Designing a minibinder against a DUF1971 protein from Nisaea

The target is a DUF1971 domain-containing protein from Nisaea, and the sequence here may be just one domain of it.

Target sequence: MSTGTGARPALPPGAQHYSSSPRFTEVTVPAKLTGLHRTKPGVWGRLVVEEGALTFIEPGPAEYTDRLAAGEVEVIAPERPHRVAVDGPVVFLVEFYRE

The binder is a helical minibinder of 82 residues.

Starting sequence: SAAELAEIERQFMAMPEKQEEAFFIRQFRKFMLRNLRKNGAKGITDAEIEAQAKQLWNSLKGGSKQDRADGMLEVLELLDPQ

The predicted pose of the binder on its target:
């Protein structure tokens, strides 16, 4: 369930996976992910929730929030400030892509 | 820290390919344990951490030397509390 602006970015067709995080839980999620951060130039992310739920947040004048449950994915465009809010049980990972 | 990550990249780029997996597992374990200790997480064994590292390394190998370094550093930066 999301709020804010409409359609979200999609991975470019030529983007290639080059790294993934370990699986994180509500007790292992790094502070870097719950704090405001951004990917490097040209680096896309796919936030993949496998169990439970978390909230993806892009702050700003038109703040975007998206509650992700098991099986759901959020695409993270390069350099866009974002964070996750973890308020209950979850298993998730981030996949990293670049063109 | 940025200084630690820069040194890790320097060491990685200087070593022969056959040493890379063991090096990654050592770095991943170090950074993961820092993250777990900061969070107070318990019940995660050294064997589980090593298994995650090996699985991640399998997905990283196959590119150029710099590609493998980039993938490794992405993982370690995520676990770095700074």
């Amino acid at each position: 369930m999301s709020t804010g602006t409409g359609a979200r970015p999609a991975l470019p067709p030529g983007a290639q996976h080059y790294s993934s995080s370990p699986r994180f839980t509500e007790v292992t999620v790094p502070a870097k992910l719950t704090g405001l951060h951004r990917t490097k130039p040209g680096v896309w992310g796919r936030l993949v929730v496998e169990e439970g739920a978390l909230t993806f947040i892009e702050p700003g004048p038109a703040e975007y929030t998206d509650r992700l449950a098991a099986g759901e994915v959020e695409v993270i465009a390069p350099e866009r400030p974002h964070r996750v809010a973890v308020d209950g049980p979850v298993v998730f990972l981030v996949e990293f892509y670049r063109e | 820290s940025a200084a630690e990550l820069a040194e890790i990249e320097r060491q990685f780029m200087a070593m022969p390919e056959k040493q890379e997996e063991a090096f990654f597992i050592r770095q991943f374990r170090k950074f993961m344990l820092r993250n777990l200790r900061k969070n107070g997480a318990k019940g995660i064994t050294d064997a589980e951490i090593e298994a995650q590292a090996k699985q991640l390394w399998n997905s990283l190998k196959g590119g150029s030397k710099q590609d493998r370094a980039d993938g490794m550093l992405e993982v370690l930066e995520l676990l770095d509390p700074q």

The site on the target spans strand residues Y18 to S20, a loop stretch from S21 to P30, and helical K32 and L33, with K40, F96 and R98 nearby. All structures and outcomes here are computed, and none comes from an experiment. Every swap is in the binder, and each variant is built on and compared with the reference, the best design up to that point.

1. What happens with L to Y at position 56 and L to E at position 78? L56, in helix 3, rests on target S20, S21 and P22, while L78, in helix 4, nestles among target S21, F24, L33 and F96. Prediction: The variant ranks far worse. Y56 loses target S20, and E78 shifts to target P30 and K32. A charge probably suits the greasy pocket poorly, though either swap could be responsible.

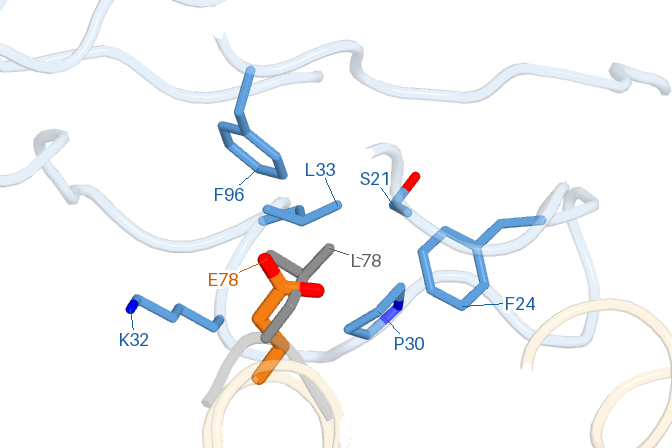
L to E at position 78 beside target F24, P30, K32, L33 and F96, with the old side chain gray, the new one orange and target residues blue. Here and below, any dashes link polar atoms that lie close in one sampled model; the description keeps to bonds found in a majority of the models.

2. How do L to M at position 78 and L to H at position 79 fare? These helix 4 leucines both touch target F24, and L78 also reaches target S21, L33 and F96. Prediction: The pair is predicted to destabilize the complex greatly. The binder cannot be placed reliably, so its new contacts are unknown. Flexible methionine and polar histidine may cover this nonpolar surface less well.

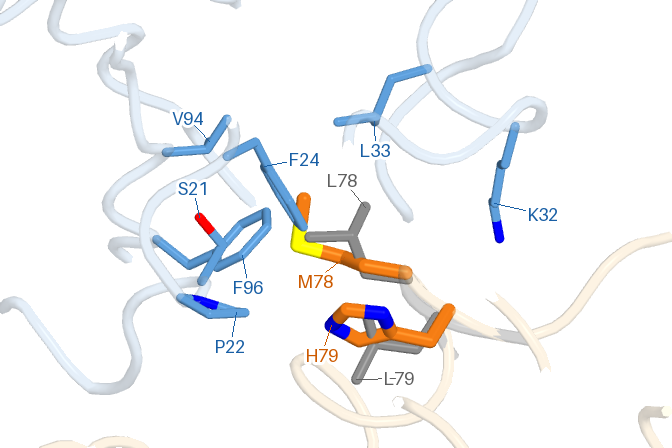
L to M at position 78 and L to H at position 79, with target F24, L33 and F96.

3. What about Q to H at position 52 with D to Y at position 70? Q52, in helix 3, grazes target P22 and R23, and D70, in helix 4, forms a salt bridge with target R98. Prediction: This ranks much worse, with no dependable binding arrangement. Tyrosine cannot supply the charge that pairs with arginine, a plausible cause, although the histidine may contribute.

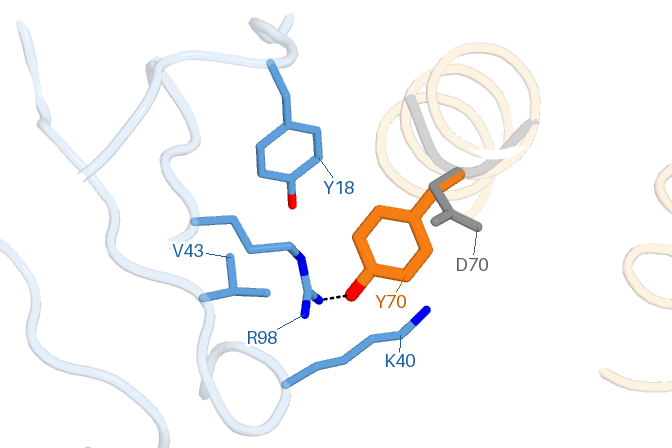
D to Y at position 70, with target Y18, K40 and R98.

4. What does N to L at position 35 do? N35, in helix 2, hydrogen-bonds to the backbone of target T28 and lies against target P30. Prediction: The swap is predicted to stabilize the complex, and the variant becomes the reference. L35 gives up the hydrogen bond but keeps the proline contact, and binder L79 now reaches target P22. Leucine probably matches the nonpolar proline ring better, and it also favors a helix.

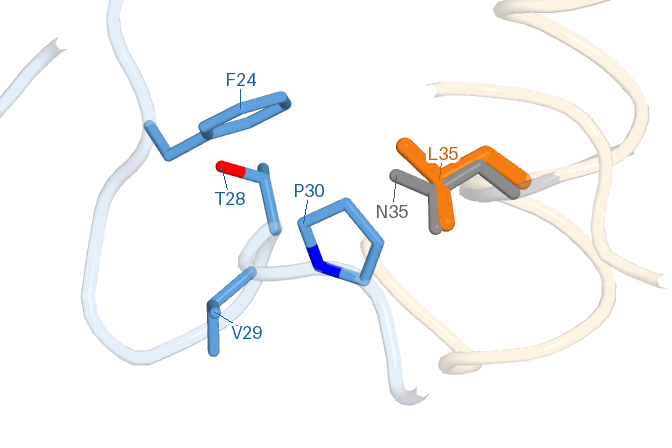
N to L at position 35, with target T28, V29 and P30.

5. What follows from F to W at position 28 and I to T at position 44? F28, in helix 2, leans on target P22, and I44, in a loop, brushes target T28. Prediction: The modelled interaction gets much weaker. W28 still meets the proline, but T44 has no lasting contact, and binder M32 and L56 lose some of their packing. The larger ring may crowd its neighbors, or threonine may loosen the binder's fold.

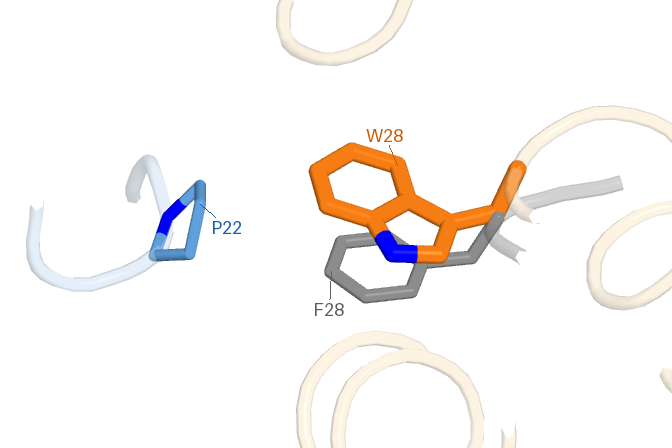
F to W at position 28, with target P22.

6. How does Q to E at position 52 compare? In the current reference, Q52 hydrogen-bonds to the backbone of target R23. Prediction: The ranking is about the same, and the swap is set aside. E52 keeps that bond and adds contact with target P22. No salt bridge to the arginine appears, which may be why the charge brings little.

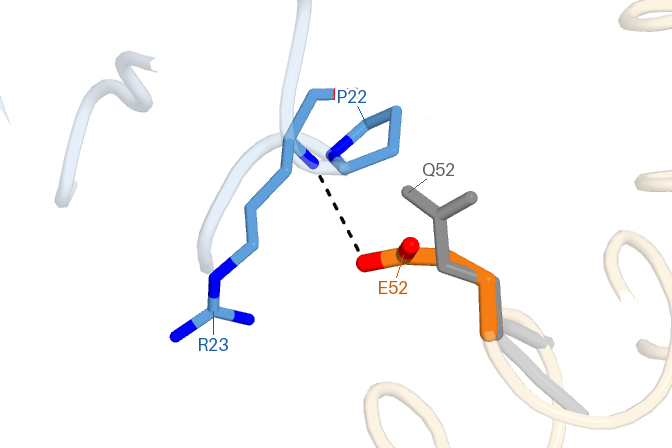
Q to E at position 52, with target P22 and R23.

7. What is the effect of E to D at position 74? E74, in helix 4, lies along target Y18, S19 and F96, hydrogen-bonding to Y18 and forming a salt bridge with target K40. Prediction: It ranks worse. D74 retains both polar links but no longer reaches target S19 or F96, and binder E77 loses its hydrogen bond to target K32. The shorter side chain seems to cover too little surface.

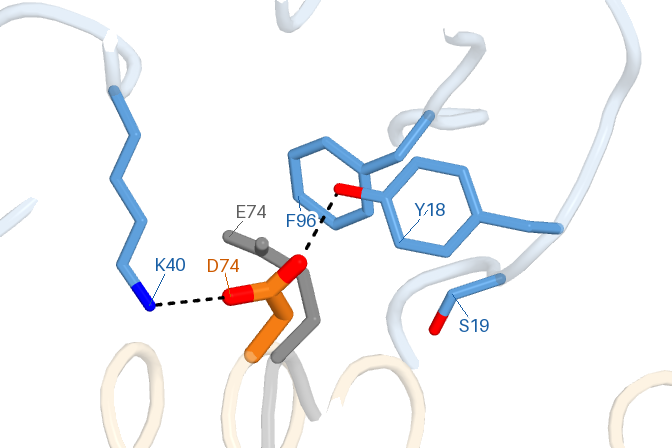
E to D at position 74, with target Y18, S19, K40 and F96.

8. And E to M at position 74? This replaces the same glutamate, with its polar links to target Y18 and K40 and its packing against target Y18, S19 and F96. Prediction: The modelled interaction is essentially unchanged, so E74 stays. M74 loses both polar links yet preserves the packing, and binder D70 gains contact with target Y18. Taken with the aspartate result, this suggests that reach matters more here than charge.

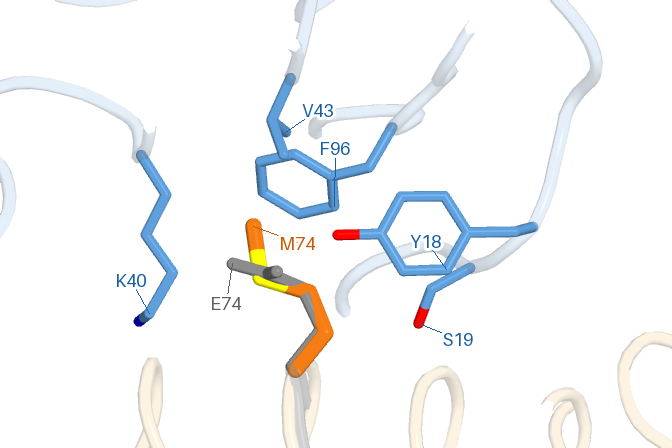
E to M at position 74, with target Y18, S19, K40 and F96.

9. What comes of A to R at position 51 and S to D at position 59? Both are in helix 3, where A51 makes no regular target contact and S59 skims target H17. Prediction: The variant ranks far worse. R51 finds no partner and D59 settles against target H17, while binder D70 and E74 lose packing. One of the new charges may shift the binder, but the contacts leave the cause unclear.

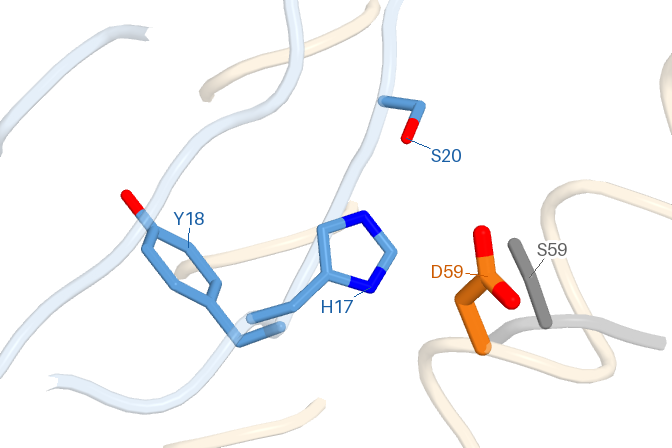
S to D at position 59, with target H17, Y18 and S20.

10. Where do F to Y at position 28 and Q to W at position 55 lead? F28 sits against target P22, and Q55, in helix 3, only just reaches target R23. Prediction: Together they are predicted to destabilize the complex severely. Y28 keeps the proline contact and W55 lies against target R23, while binder L56 loses target S21. These small contact changes do not explain so large a drop.

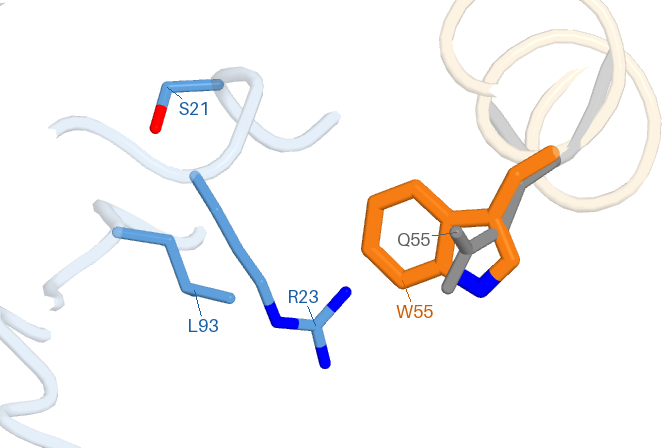
Q to W at position 55, with target S21 and R23.

11. What happens with L to W at position 35 and L to S at position 60? L35 covers target P30, and L60, in helix 3, covers target S19. Prediction: The modelled interaction becomes far weaker. W35 spreads over target T28, V29 and P30, S60 makes only glancing contact, and binder N39 loses its hydrogen bonds to the backbone of target V27, T28 and V29. Tryptophan may wedge the loop away, and the lost leucine packing at position 60 may also count.

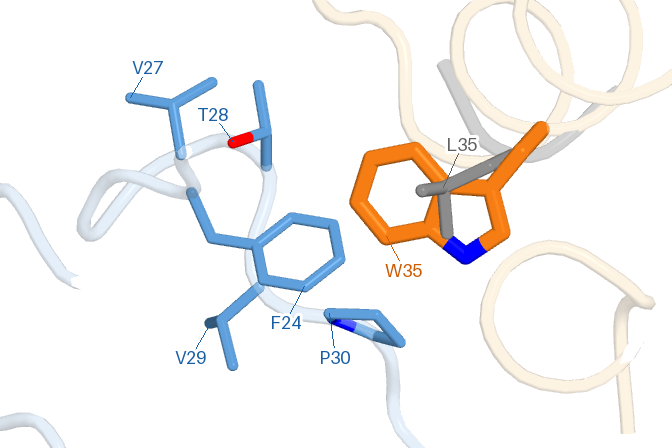
L to W at position 35, with target V27, T28, V29 and P30.

12. How about I to F at position 44 and G to I at position 71? I44 is at the fringe of target T28, and G71, in helix 4, makes a backbone hydrogen bond to target S19. Prediction: This pair ranks much worse. F44 meets target V27 and T28, and I71 meets target Y18, but the bond to S19 disappears, as does binder D67's salt bridge with target R98. Glycine probably allows a close approach that isoleucine blocks, though the swaps are not tested separately.

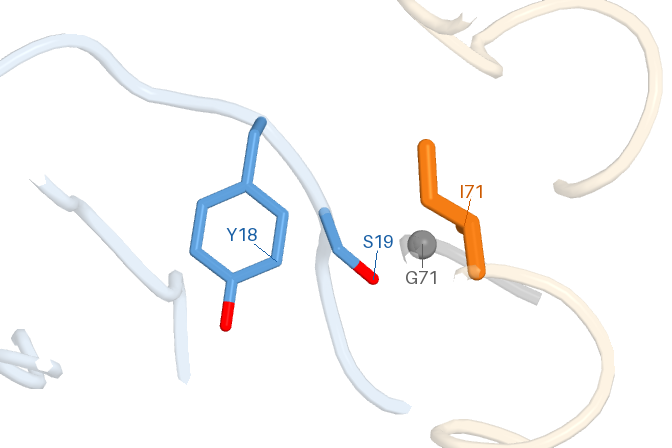
G to I at position 71, with target Y18 and S19.

13. What does L to T at position 56 change? L56 stretches across target S20, S21 and P22. Prediction: The modelled interaction gets weaker. T56 retains only faint contact with target S20 and P22. Threonine is likely too short to fill the space, and it is also a poorer helix former.

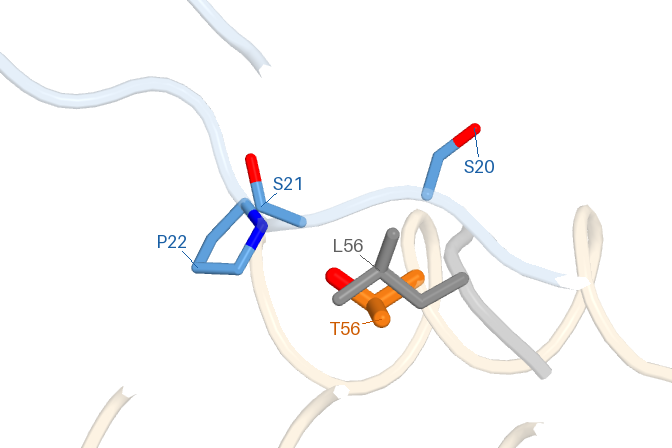
L to T at position 56, with target S20, S21 and P22.

14. What results from D to N at position 70? D70 lies against target R98 and pairs with its positive charge. Prediction: The swap is predicted to destabilize the complex greatly. N70 has no persistent target contact, and binder E74 loses its hold on target Y18 and S19. Since asparagine is nearly the same size but neutral, the charge appears to anchor this part of helix 4.

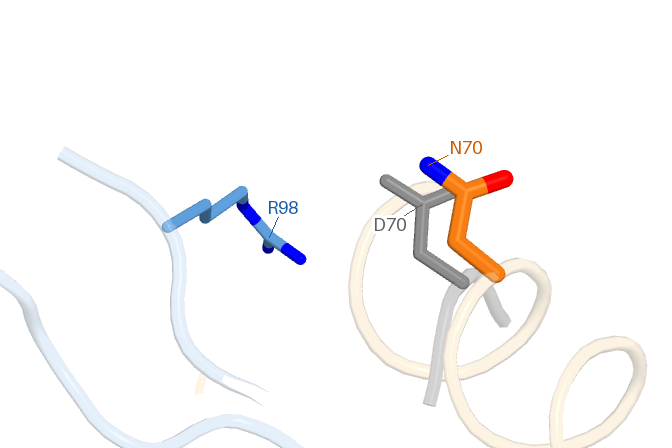
D to N at position 70, with target R98.

15. How do L to F at position 35 and E to D at position 74 work together? L35 touches target P30, and E74 engages target Y18, S19, K40 and F96. Prediction: They rank far worse. D74 keeps only its polar links. F35 adds contact with target F24 and T28, but binder N39 loses its bonds to target V27 and T28. The drop exceeds that for D74 alone, suggesting that this ring, like tryptophan, crowds the loop.

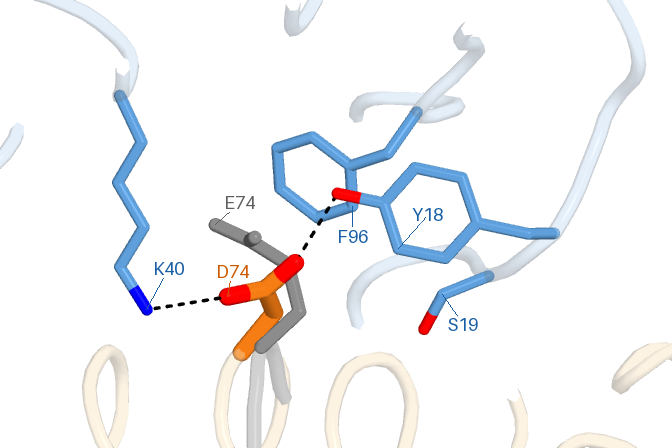
E to D at position 74, with target Y18, S19, K40 and F96.

16. What about L to K at position 35 with V to P at position 75? L35 rests on target P30, while V75, in helix 4, lightly contacts target S19, S20 and P22. Prediction: The variant ranks worse. K35 leaves target P30 and hydrogen-bonds to the backbone of target T28, which binder L36 and N39 no longer engage. P75 meets target S21 and P22. Lysine may displace useful neighbors, or proline may distort the helix.

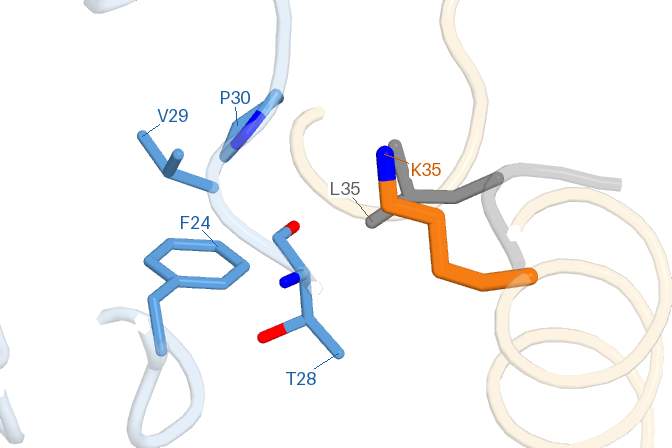
L to K at position 35, with target T28, V29 and P30.

17. What follows from D to G at position 67 and L to F at position 78? D67, in helix 4, forms a salt bridge with target R98, and L78 fills the pocket of target S21, F24, L33 and F96. Prediction: The modelled interaction weakens sharply. F78 touches the same residues, but G67 loses the bridge, and binder D70 and E74 lose contacts too. The missing charge is a plausible cause, though the bulkier ring may share the blame.

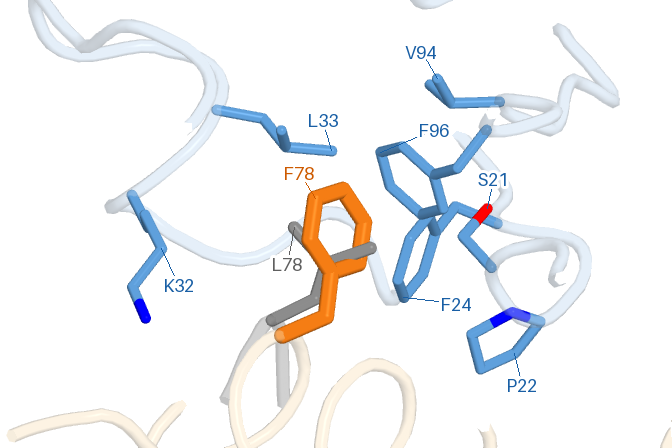
L to F at position 78, with target S21, F24, L33 and F96.

18. How do Q to E at position 52 and L to I at position 78 fare? Q52 bonds to the backbone of target R23, and L78 sits among target S21, F24, L33 and F96. Prediction: The variant ranks better and becomes the reference. E52 keeps its bond and adds target P22, while I78 has the same partners as leucine. Because E52 alone makes little difference, the gain probably depends on isoleucine, perhaps through a snugger fit that the contacts do not reveal.

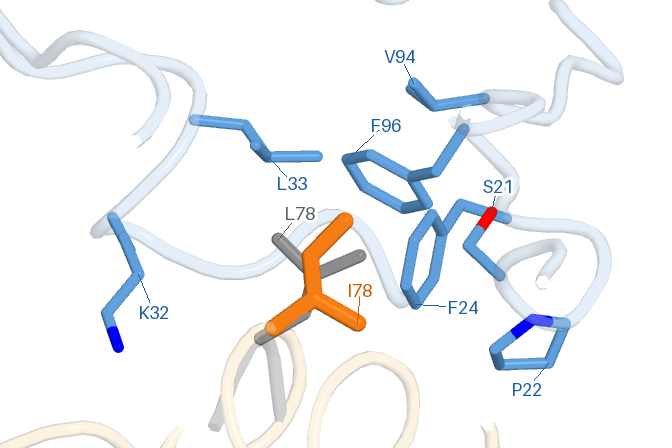
L to I at position 78, with target S21, F24, L33 and F96.

The best design overall carries N to L at position 35, Q to E at position 52 and L to I at position 78. It ranks far better than the start, and its interface is predicted with confidence.

Final sequence: SAAELAEIERQFMAMPEKQEEAFFIRQFRKFMLRLLRKNGAKGITDAEIEAEAKQLWNSLKGGSKQDRADGMLEVLEILDPQ

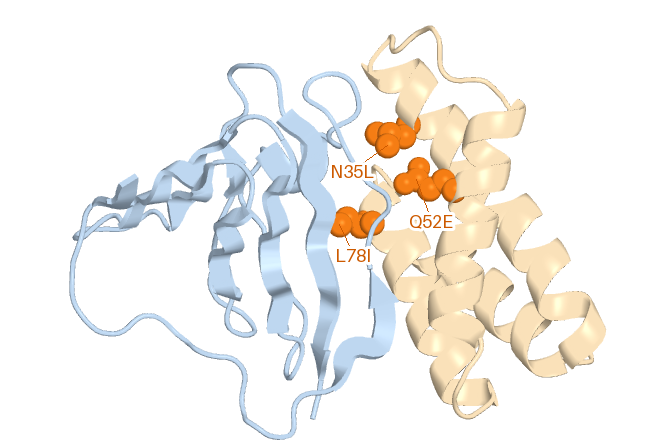
The whole final complex, with the target pale blue, the binder pale orange and side chains that differ from the start as orange spheres.

What the target wants from a binder

The predictions favor medium-sized nonpolar side chains at binder position 78, where isoleucine occupies the pocket of target F24, L33 and F96, and at position 35, where leucine covers target P30. Binder F28, M32, L56 and L79 surround target P22. Position 74 appears to need enough length to reach target F96, with glutamate and methionine both serving, and position 52 accepts glutamine or glutamate.

Among polar contacts, the predictions favor a negative charge at binder position 70 facing target R98, and probably at position 67 too. They also support keeping binder N39 bonded to the target loop's backbone and G71 close to target S19.

They argue against shortening binder positions 56 or 74 and against neutralizing position 70. Larger rings at positions 28 or 35, bulk at 71 and charge at 78 also look unfavorable, though that evidence comes only from paired swaps.